User: The target is the N-terminal domain of orange carotenoid-binding protein (OCP) from Synechocystis sp.

Target sequence: ADVVPATIARFSQLNAEDQLALIWFAYLEMGKTLTIAAPGAASMQLAENALKEIQAMGPLQQTQAMCDLANRADTPLCRTYASWSPNIKLGFWYRLGELMEQGFVAPIPAGYQLSANANAVLATIQGLESGQQITVLRNAVVDMGFTAGKDG

Starting minibinder: SDEAERIYRRIREEALEIFRRHGSVAAGFQLLMVLDFLADEASVEVVEEIGPELIELAREVGLDDPDFRNDFIETLREIIRRKRGQ

This is the structural model for those sequences.
């Protein structure tokens, strides 16, 4: 059986808060090792504009914007996000993680507890080979946002 | 070509440094970001020339499982396909 597709499916069944916390925990596990010196700096301009808009929001609106992405809500942000390449989507979440750490974006609440299902998904990801981990996380992030004509 | 060789050398140096300092997952995300750069900035001739070397580089940084390799190869093929359709 293909563990990667199964893990992606299990991730997609989590509620928005667990999805966000899991992405944040995965960011911490991968560390702050991803670089922002991407060769496609011009293509990242669209993500930078969205990041600036989010930073200008109050903390509750920031949290809601991130939950909207995970819930695939029909909002302008979610439609814009869906238009990005997978790598821009990954870079966006990496940059949000940095901003959360720096205090410019609302962090995952201190002491947040993943559900049993979310902990099981995280444990599965932790046991995968590095390339499989990348594949799962990339697909989970790619599936966020709102694309017209897809189930939200 | 000299251009493709220079581009690949820089990609390789950066990816190997990230791999040494931070491991395979970090290097893998860097390589995915490199594909976005190639899609936006490189000629189809450059992408075709360095593609096989990038696939081997992924293996060198510990990303040799079929799931990652197949996705990486298909992404390169899609980049080439789009550029030739322009």
């Amino acid at each position: 059986a293909d563990v990667v597709p199964a893990t992606i499916a299990r991730f997609s069944q989590l509620n928005a808060e667990d999805q966000l916390a899991l992405i944040w925990f995965a960011y911490l596990e991968m560390g702050k090792t991803l670089t922002i010196a991407a060769p496609g700096a011009a293509s990242m301009q669209l993500a930078e504009n969205a990041l600036k808009e989010i930073q200008a929001m109050g903390p509750l609106q920031q949290t809601q914007a991130m939950c909207d992405l995970a819930n695939r809500a029909d909002t302008p942000l979610c439609r814009t996000y869906a238009s990005w390449s997978p790598n821009i989507k990954l870079g966006f979440w990496y940059r949000l993680g940095e901003l959360m750490e720096q205090g410019f974006v609302a962090p995952i609440p201190a002491g947040y507890q993943l559900s049993a299902n979310a902990n099981a998904v995280l444990a599965t990801i932790q046991g995968l080979e590095s390339g499989q981990q990348i594949t799962v996380l990339r697909n989970a992030v790619v599936d966020m946002g709102f694309t017209a004509g897809k189930d939200g | 070509s000299d251009e493709a060789e220079r581009i690949y050398r820089r990609i390789r140096e950066e990816a190997l440094e990230i791999f040494r300092r931070h491991g395979s997952v970090a290097a893998g995300f860097q390589l995915l970001m490199v594909l976005d750069f190639l899609a936006d900035e490189a000629s189809v001739e450059v992408v075709e020339e360095i593609g096989p070397e990038l696939i081997e580089l992924a293996r060198e940084v510990g990303l040799d499982d079929p799931d990652f390799r197949n996705d990486f190869i298909e992404t390169l093929r899609e980049i080439i396909r789009r550029k030739r359709g322009q």

Every structure and binding outcome here is computed, and none is measured.

Binder Val25 touches target Met30, Ser130 and Ile134. Binder Asp65 hydrogen-bonds to target Gly131 near Glu129, and binder Asp67 to target Gln132. Does V25F+D65N+D67Y weaken binding?

Advisor: Not weaker; it is predicted to be far stronger, and all three swaps are kept. Phe25 lies against target Met30, Leu34, Gln133, Ile134 and Leu137, Tyr67 meets target Val4, Pro5 and Thr135, and Asn65 makes little contact. The phenyl ring may fill a hydrophobic patch while the neutral amide relieves charge repulsion, but their contributions cannot be separated.

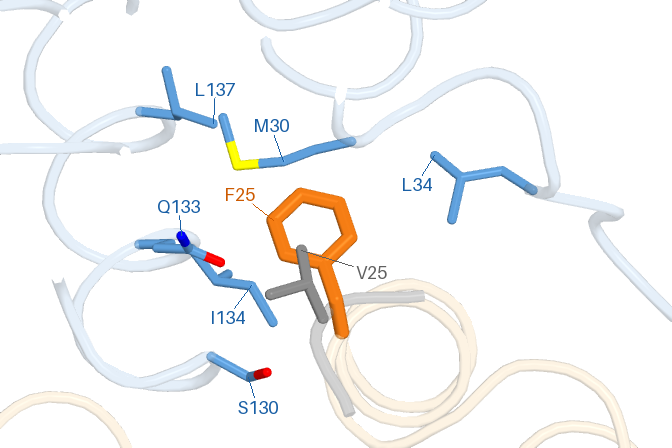
V25F, with the old side chain gray, the new one orange, and target residues including Met30, Leu34 and Leu137 blue. Dashes in these pictures mark polar contacts in a single prediction; the description keeps to bonds found in a majority of the models.

User: Binder Ala58 has no steady target contact, and Tyr67 touches target Val4, Pro5 and Thr135. What is the expected effect of A58L+Y67D?

Advisor: It is expected to enhance binding, and becomes the best design so far. The restored Asp67 touches target Val4 and regains its hydrogen bond to target Gln132. Leu58 stays off the interface, so any benefit from it is probably within the binder's fold.

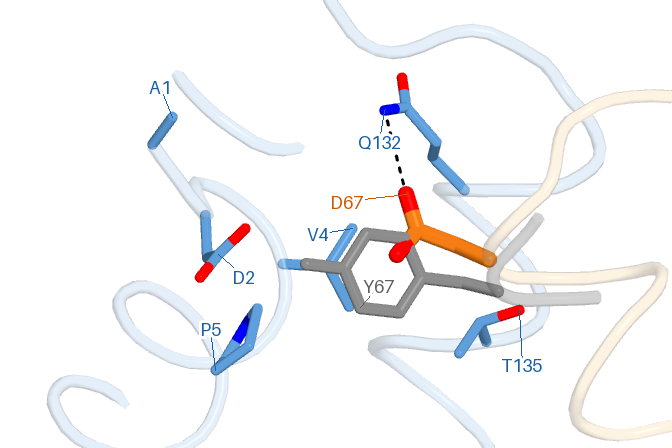
Y67D beside target Val4, Pro5, Gln132 and Thr135.

User: Binder Phe25 covers the hydrophobic patch, and Thr75 hydrogen-bonds to target Arg138. Does F25R+T75E make a better binder?

Advisor: No, it is predicted to be worse, and is dropped. Glu75 forms a salt bridge with target Arg138, and Arg25 hydrogen-bonds to target Met30 and Gln133. These gains may not repay position 25's lost packing against target Leu34, Ile134 and Leu137.

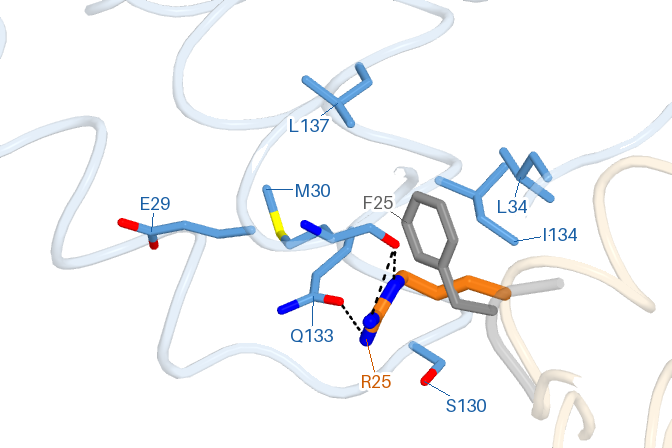
F25R among target Met30, Leu34, Gln133 and Ile134.

User: Binder Arg10 and Glu14 graze target Ala38, while binder Asp67 bonds to target Gln132. Identify the impact of R10E+E14R+D67R.

Advisor: Predicted binding strength decreases sharply, so the swaps are discarded. The binder has no reliable placement, leaving no contacts to show which charge reversal matters.

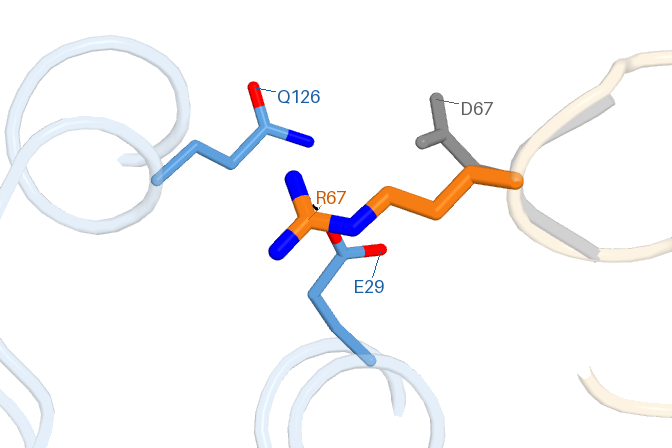
D67R near target Glu29 and Gln126, with the old binder laid onto the new pose.

User: Binder Ser24 brushes target Ser130 and Ile134, and binder Phe25 sits on the hydrophobic patch. Does S24A+F25V weaken binding?

Advisor: Yes, it is predicted to be far weaker, and neither swap stays. Val25 rests only against target Ser130, which Ala24 just skims. Valine is probably too short to cover the patch, although the serine swap may contribute.

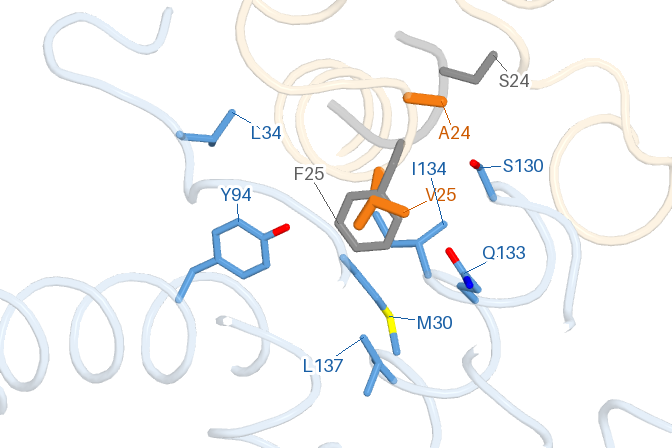
S24A+F25V facing target Met30, Leu34, Ser130 and Ile134.

User: Binder Gln30 hydrogen-bonds to the backbone of target Ala37, and binder Asp36 to target Ser85 and Asn87. What effect is expected from Q30I+D36Q?

Advisor: It is expected to diminish binding greatly, and is set aside. Ile30 touches target Leu34, but its side chain cannot hydrogen-bond. Gln36 keeps the bond to target Ser85 and loses the one to Asn87. Losing these polar anchors may shift the helix, since binder Phe25 also loses packing.

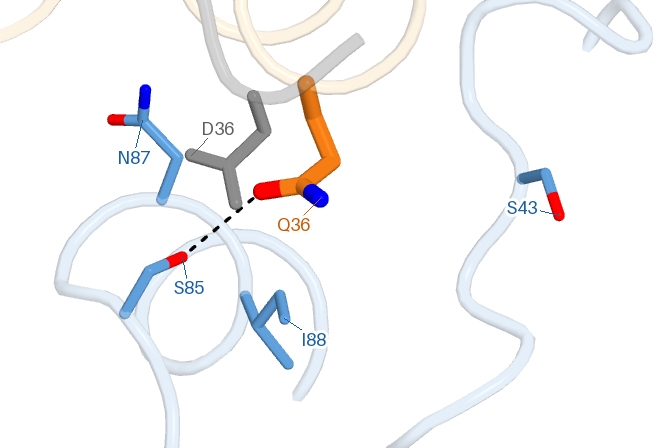
D36Q beside target Ser85, Asn87 and Ile88.

User: Binder His22 rests on target Thr33, and binder Asp71 hydrogen-bonds to target Asn139. Does H22Y+D71E make a better binder?

Advisor: No, a worse one by prediction, so the pair is dropped. Tyr22 still touches target Thr33, and Glu71 keeps the hydrogen bond while adding a salt bridge to target Arg138. Binder Asp67 loses packing against target Gln132, but the contacts do not clearly explain the decline.

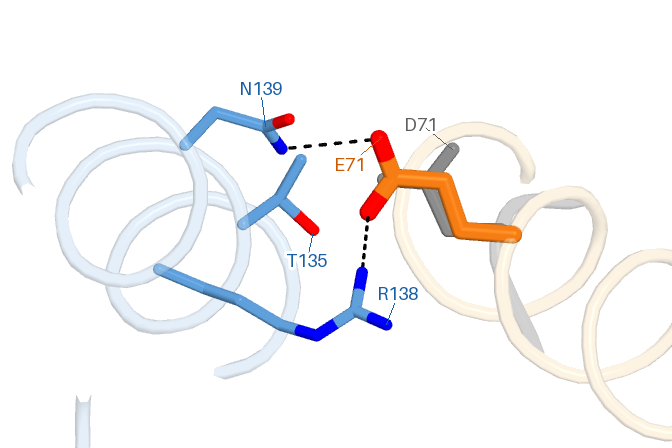
D71E with target Thr135, Arg138 and Asn139.

User: Binder Phe19 has no lasting target contact, and Asp71 bonds to target Asn139. Identify the impact of F19H+D71E.

Advisor: Predicted binding strength increases slightly, making this the best design so far. His19 stays off the interface, while Glu71 again reaches both target Arg138 and Asn139. Glutamate's extra length plausibly helps, which casts suspicion on Tyr22 in the previous step, though neither swap is isolated.

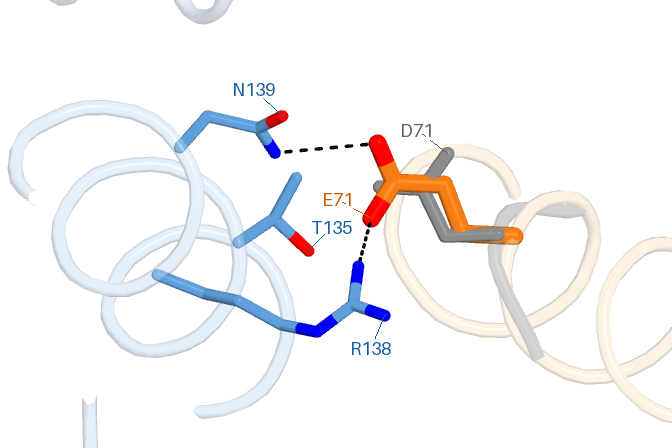
D71E beside target Thr135, Arg138 and Asn139.

User: Binder His22 touches target Thr33, and binder Phe25 spans the patch around target Leu34 and Ile134. Is H22Y+F25V a weaker binder?

Advisor: Yes, far weaker as modelled, and it is not kept. Tyr22 spreads along target Thr33 to Ile36, but Val25 reaches only target Met30 and Ser130. The extra loop contacts apparently cannot replace the ring's packing.

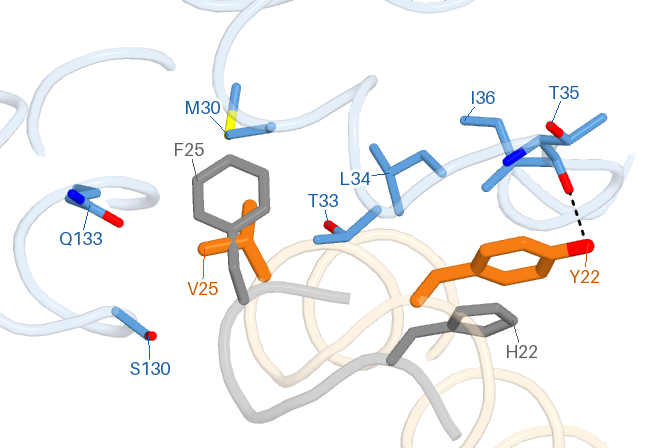
H22Y+F25V with target Met30, Thr33, Thr35 and Ser130.

User: Binder Phe25 occupies its patch, Met33 touches target Ile36, Met44 and Asn87, and binder Asp36 bonds to target Ser85 and Asn87. What should I expect from F25R+M33V+D36S?

Advisor: Binding is expected to diminish greatly, and the swaps are rejected. No dependable pose emerges. Putting charge on a hydrophobic patch while shortening two other contact residues may remove too much support.

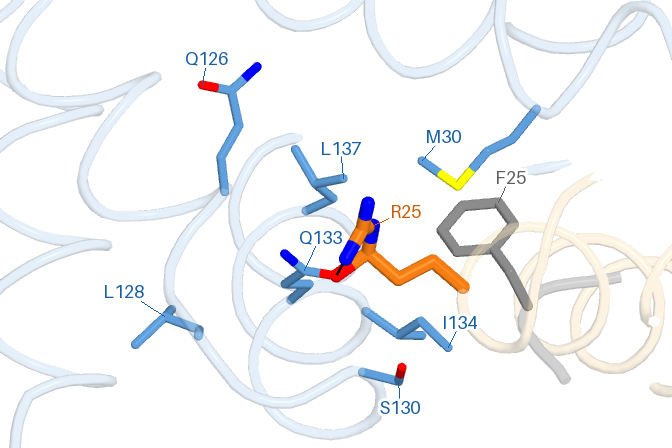
F25R near target Met30, Ile134 and Leu137.

User: Binder Gly28 skims target Ile134, binder Asp36 bonds to target Ser85 and Asn87, and binder Phe37 lies on target Pro39. Does G28F+D36L+F37G improve the binder?

Advisor: No, it is predicted to be far worse, and is discarded. Its placement is uncertain, but leucine cannot make aspartate's hydrogen bonds, glycine has no ring to lay on proline, and Phe28 may crowd the interface.

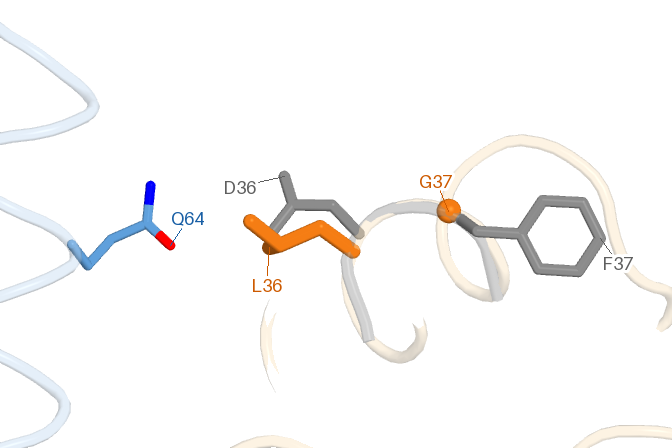
D36L+F37G with target Gln64, the old binder overlaid on the new pose.

User: Binder Gly28 lightly meets target Ile134, and binder Phe37 covers target Pro39. Identify the impact of G28V+F37Y.

Advisor: Computed binding strength decreases steeply, so neither stays. There is no trustworthy pose to explain why. Position 28 may lack room for a bulky side chain, or the added hydroxyl at 37 may fit poorly.

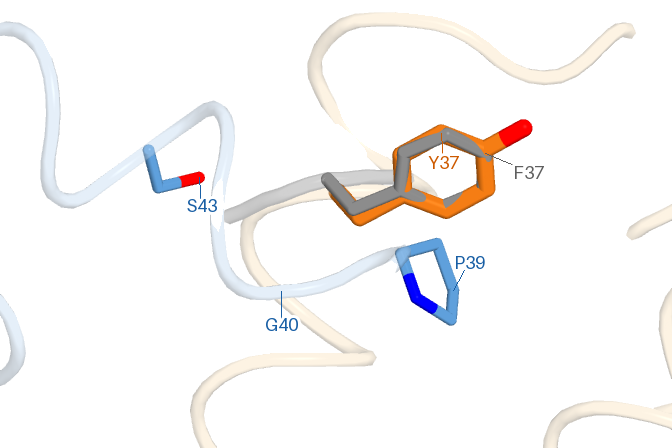
F37Y beside target Pro39, Gly40 and Ser43.

User: Binder Leu32 and Met33 both contact target Asn87, and binder Phe68 rests on target Gly131 and Ile134. Does L32N+M33F+F68E weaken binding?

Advisor: Yes, the prediction is far weaker binding, and the set is dropped. The binder cannot be placed with confidence. Making two hydrophobic residues polar could disturb both interface and fold, and a rigid ring may not fit where methionine does.

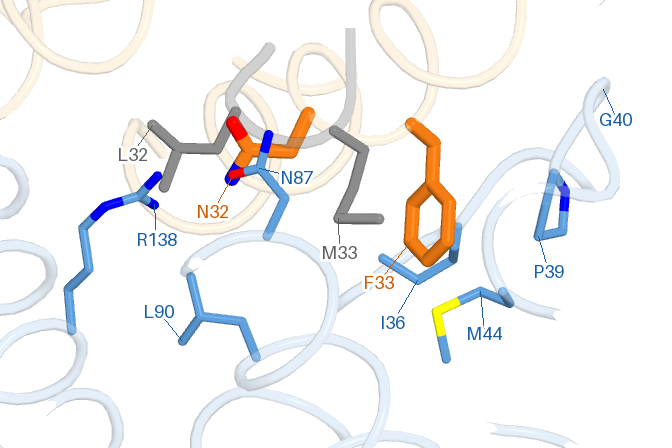
L32N+M33F among target Ile36, Met44 and Asn87.

User: Binder Leu63 touches target Ser130, and binder Phe68 touches target Gly131 and Ile134. What is the expected effect of L63M+F68W?

Advisor: It is expected to diminish binding greatly, and is not carried forward. The pose is unresolved. Both swaps remain hydrophobic, so size and shape probably matter here too.

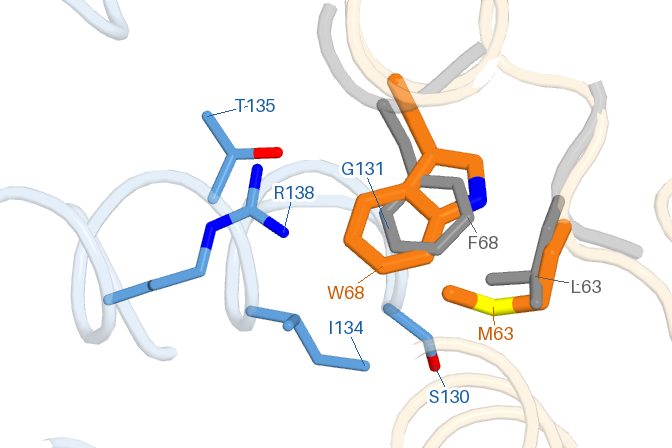
L63M+F68W facing target Ser130, Gly131 and Ile134.

User: Binder Arg10 grazes target Ala38, while binder His22 and Phe37 touch target Thr33 and Pro39, respectively. Does R10M+H22Y+F37L make a better binder?

Advisor: No, a far worse one as computed, and it is set aside. Met10 has no steady contact, Tyr22 adds target Ile36, and Leu37 only brushes target Ala42. Losing the packing on proline may contribute, as may the loss of binder Gln30's bond to target Ala37.

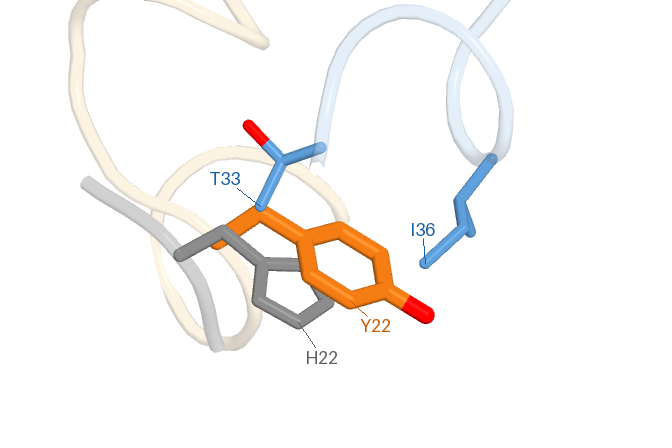
H22Y beside target Thr33 and Ile36.

User: Binder Arg10 skims target Ala38, and binder Glu71 pairs with target Arg138 and Asn139. Identify the impact of R10V+E71Y.

Advisor: Modelled binding strength decreases greatly, so both swaps go. Val10 makes no lasting contact. Tyr71 hydrogen-bonds to target Asn87 and leans on target Arg138, but probably cannot make up for glutamate's lost salt bridge and hydrogen bond.

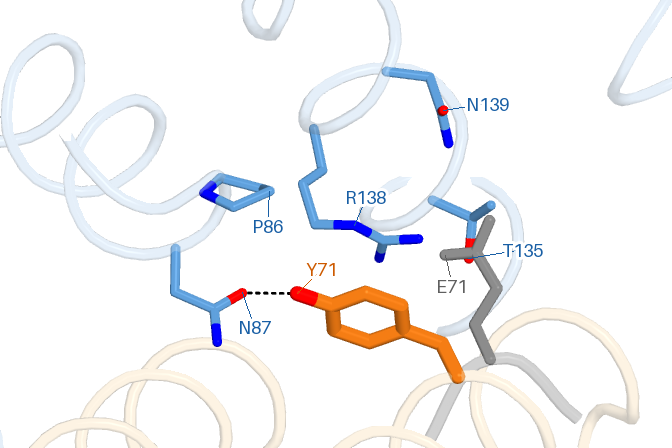
E71Y among target Asn87, Arg138 and Asn139.

User: Binder His22 touches target Thr33, and binder Gln30 bonds to the backbone of target Ala37. Is H22Y+Q30L weaker?

Advisor: Yes, it is predicted to be far weaker, and is rejected. Tyr22 touches target Lys32, Thr33 and Thr35, while Leu30 meets target Ile36 and Gly40. Like isoleucine earlier, leucine gives up the backbone bond, suggesting that this target loop prefers a polar partner, though Tyr22 may share the blame.

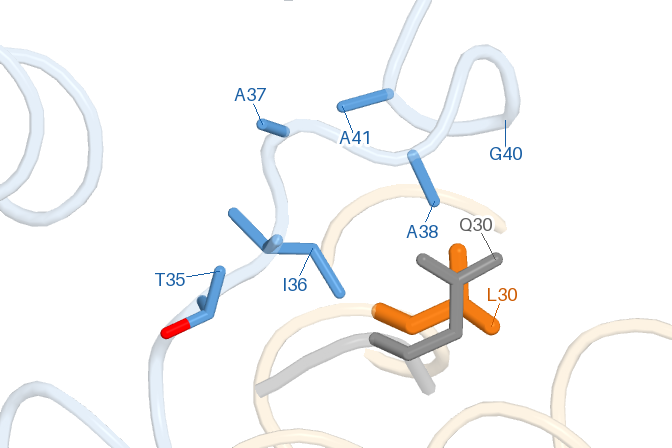
Q30L along target Ile36, Ala37 and Gly40.

User: Binder Phe25 covers its patch, Asp36 bonds to target Ser85 and Asn87, and binder Glu71 bridges to target Arg138. What effect is expected from F25V+D36E+E71D?

Advisor: Binding is expected to diminish sharply, and none is kept. Glu36 preserves both hydrogen bonds, but Val25 misses target Leu34, Gln133 and Leu137, and Asp71 hardly reaches the target. The two smaller side chains are the likelier causes.

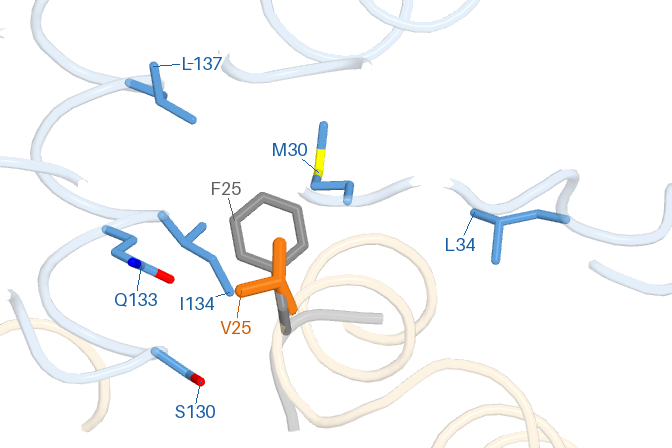
F25V with target Met30, Leu34, Ile134 and Leu137.

User: Binder His22 rests on target Thr33, and binder Glu71 engages target Arg138 and Asn139. Does H22D+E71H make a better binder?

Advisor: No, it is predicted to be far worse, and is dropped. With no credible pose the cause is uncertain, though histidine cannot supply the negative charge that pairs with target Arg138.

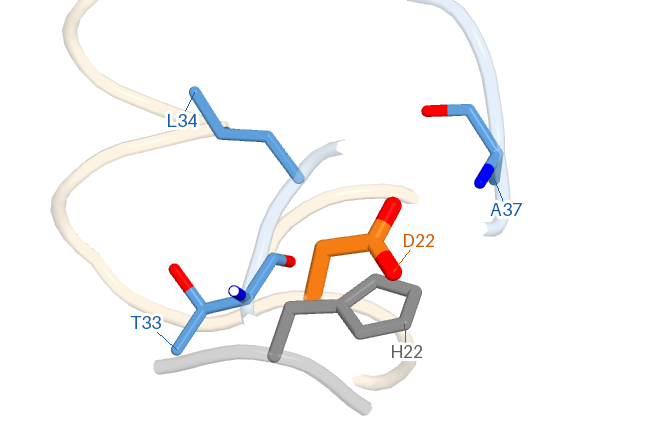
H22D near target Thr33, Leu34 and Ala37.

User: Which design is best overall?

Advisor: The one from step eight, carrying F19H+V25F+A58L+D65N+D71E. It is predicted to bind far better than the start, with a confidently modelled interface.

Final sequence: SDEAERIYRRIREEALEIHRRHGSFAAGFQLLMVLDFLADEASVEVVEEIGPELIELLREVGLDNPDFRNEFIETLREIIRRKRGQ

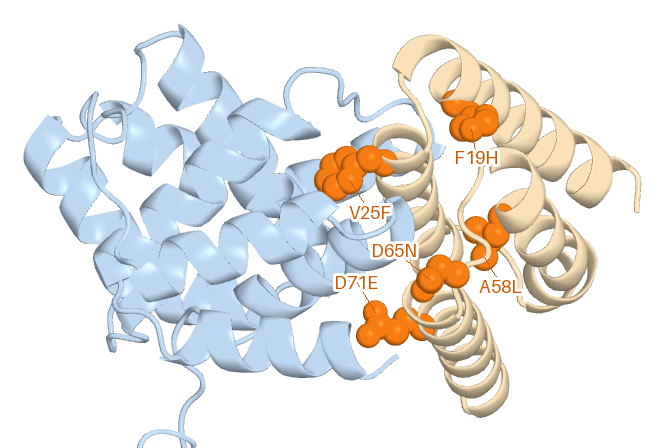
The final complex, with the target pale blue, the binder pale orange and side chains that differ from the start as orange spheres.

User: What does this target want from a binder?

Advisor: The predictions favor an interface built on the binder's second helix. The best-supported feature is phenylalanine at 25, covering target Met30, Leu34, Ile134 and Leu137. Binder Phe29 and Met33 extend the hydrophobic face over target Ile36, and binder Phe37 lies on target Pro39. Polar side chains appear to anchor it: glutamine at 30 for the backbone of target Ala37, and aspartate at 36 for target Ser85 and Asn87.

On the binder's fourth helix, they favor aspartate at 67 for target Gln132, phenylalanine at 68 against target Gly131 and Ile134, and glutamate at 71 for target Arg138 and Asn139. Just before that helix, neutral asparagine at 65 seems to suit the acidic target Glu129.

They disfavor binders with valine or arginine at 25, aliphatic residues at 30, bulk at 28, or replacements for His22, Phe37 or Phe68. Because the swaps come in groups, each single-position preference remains an inference.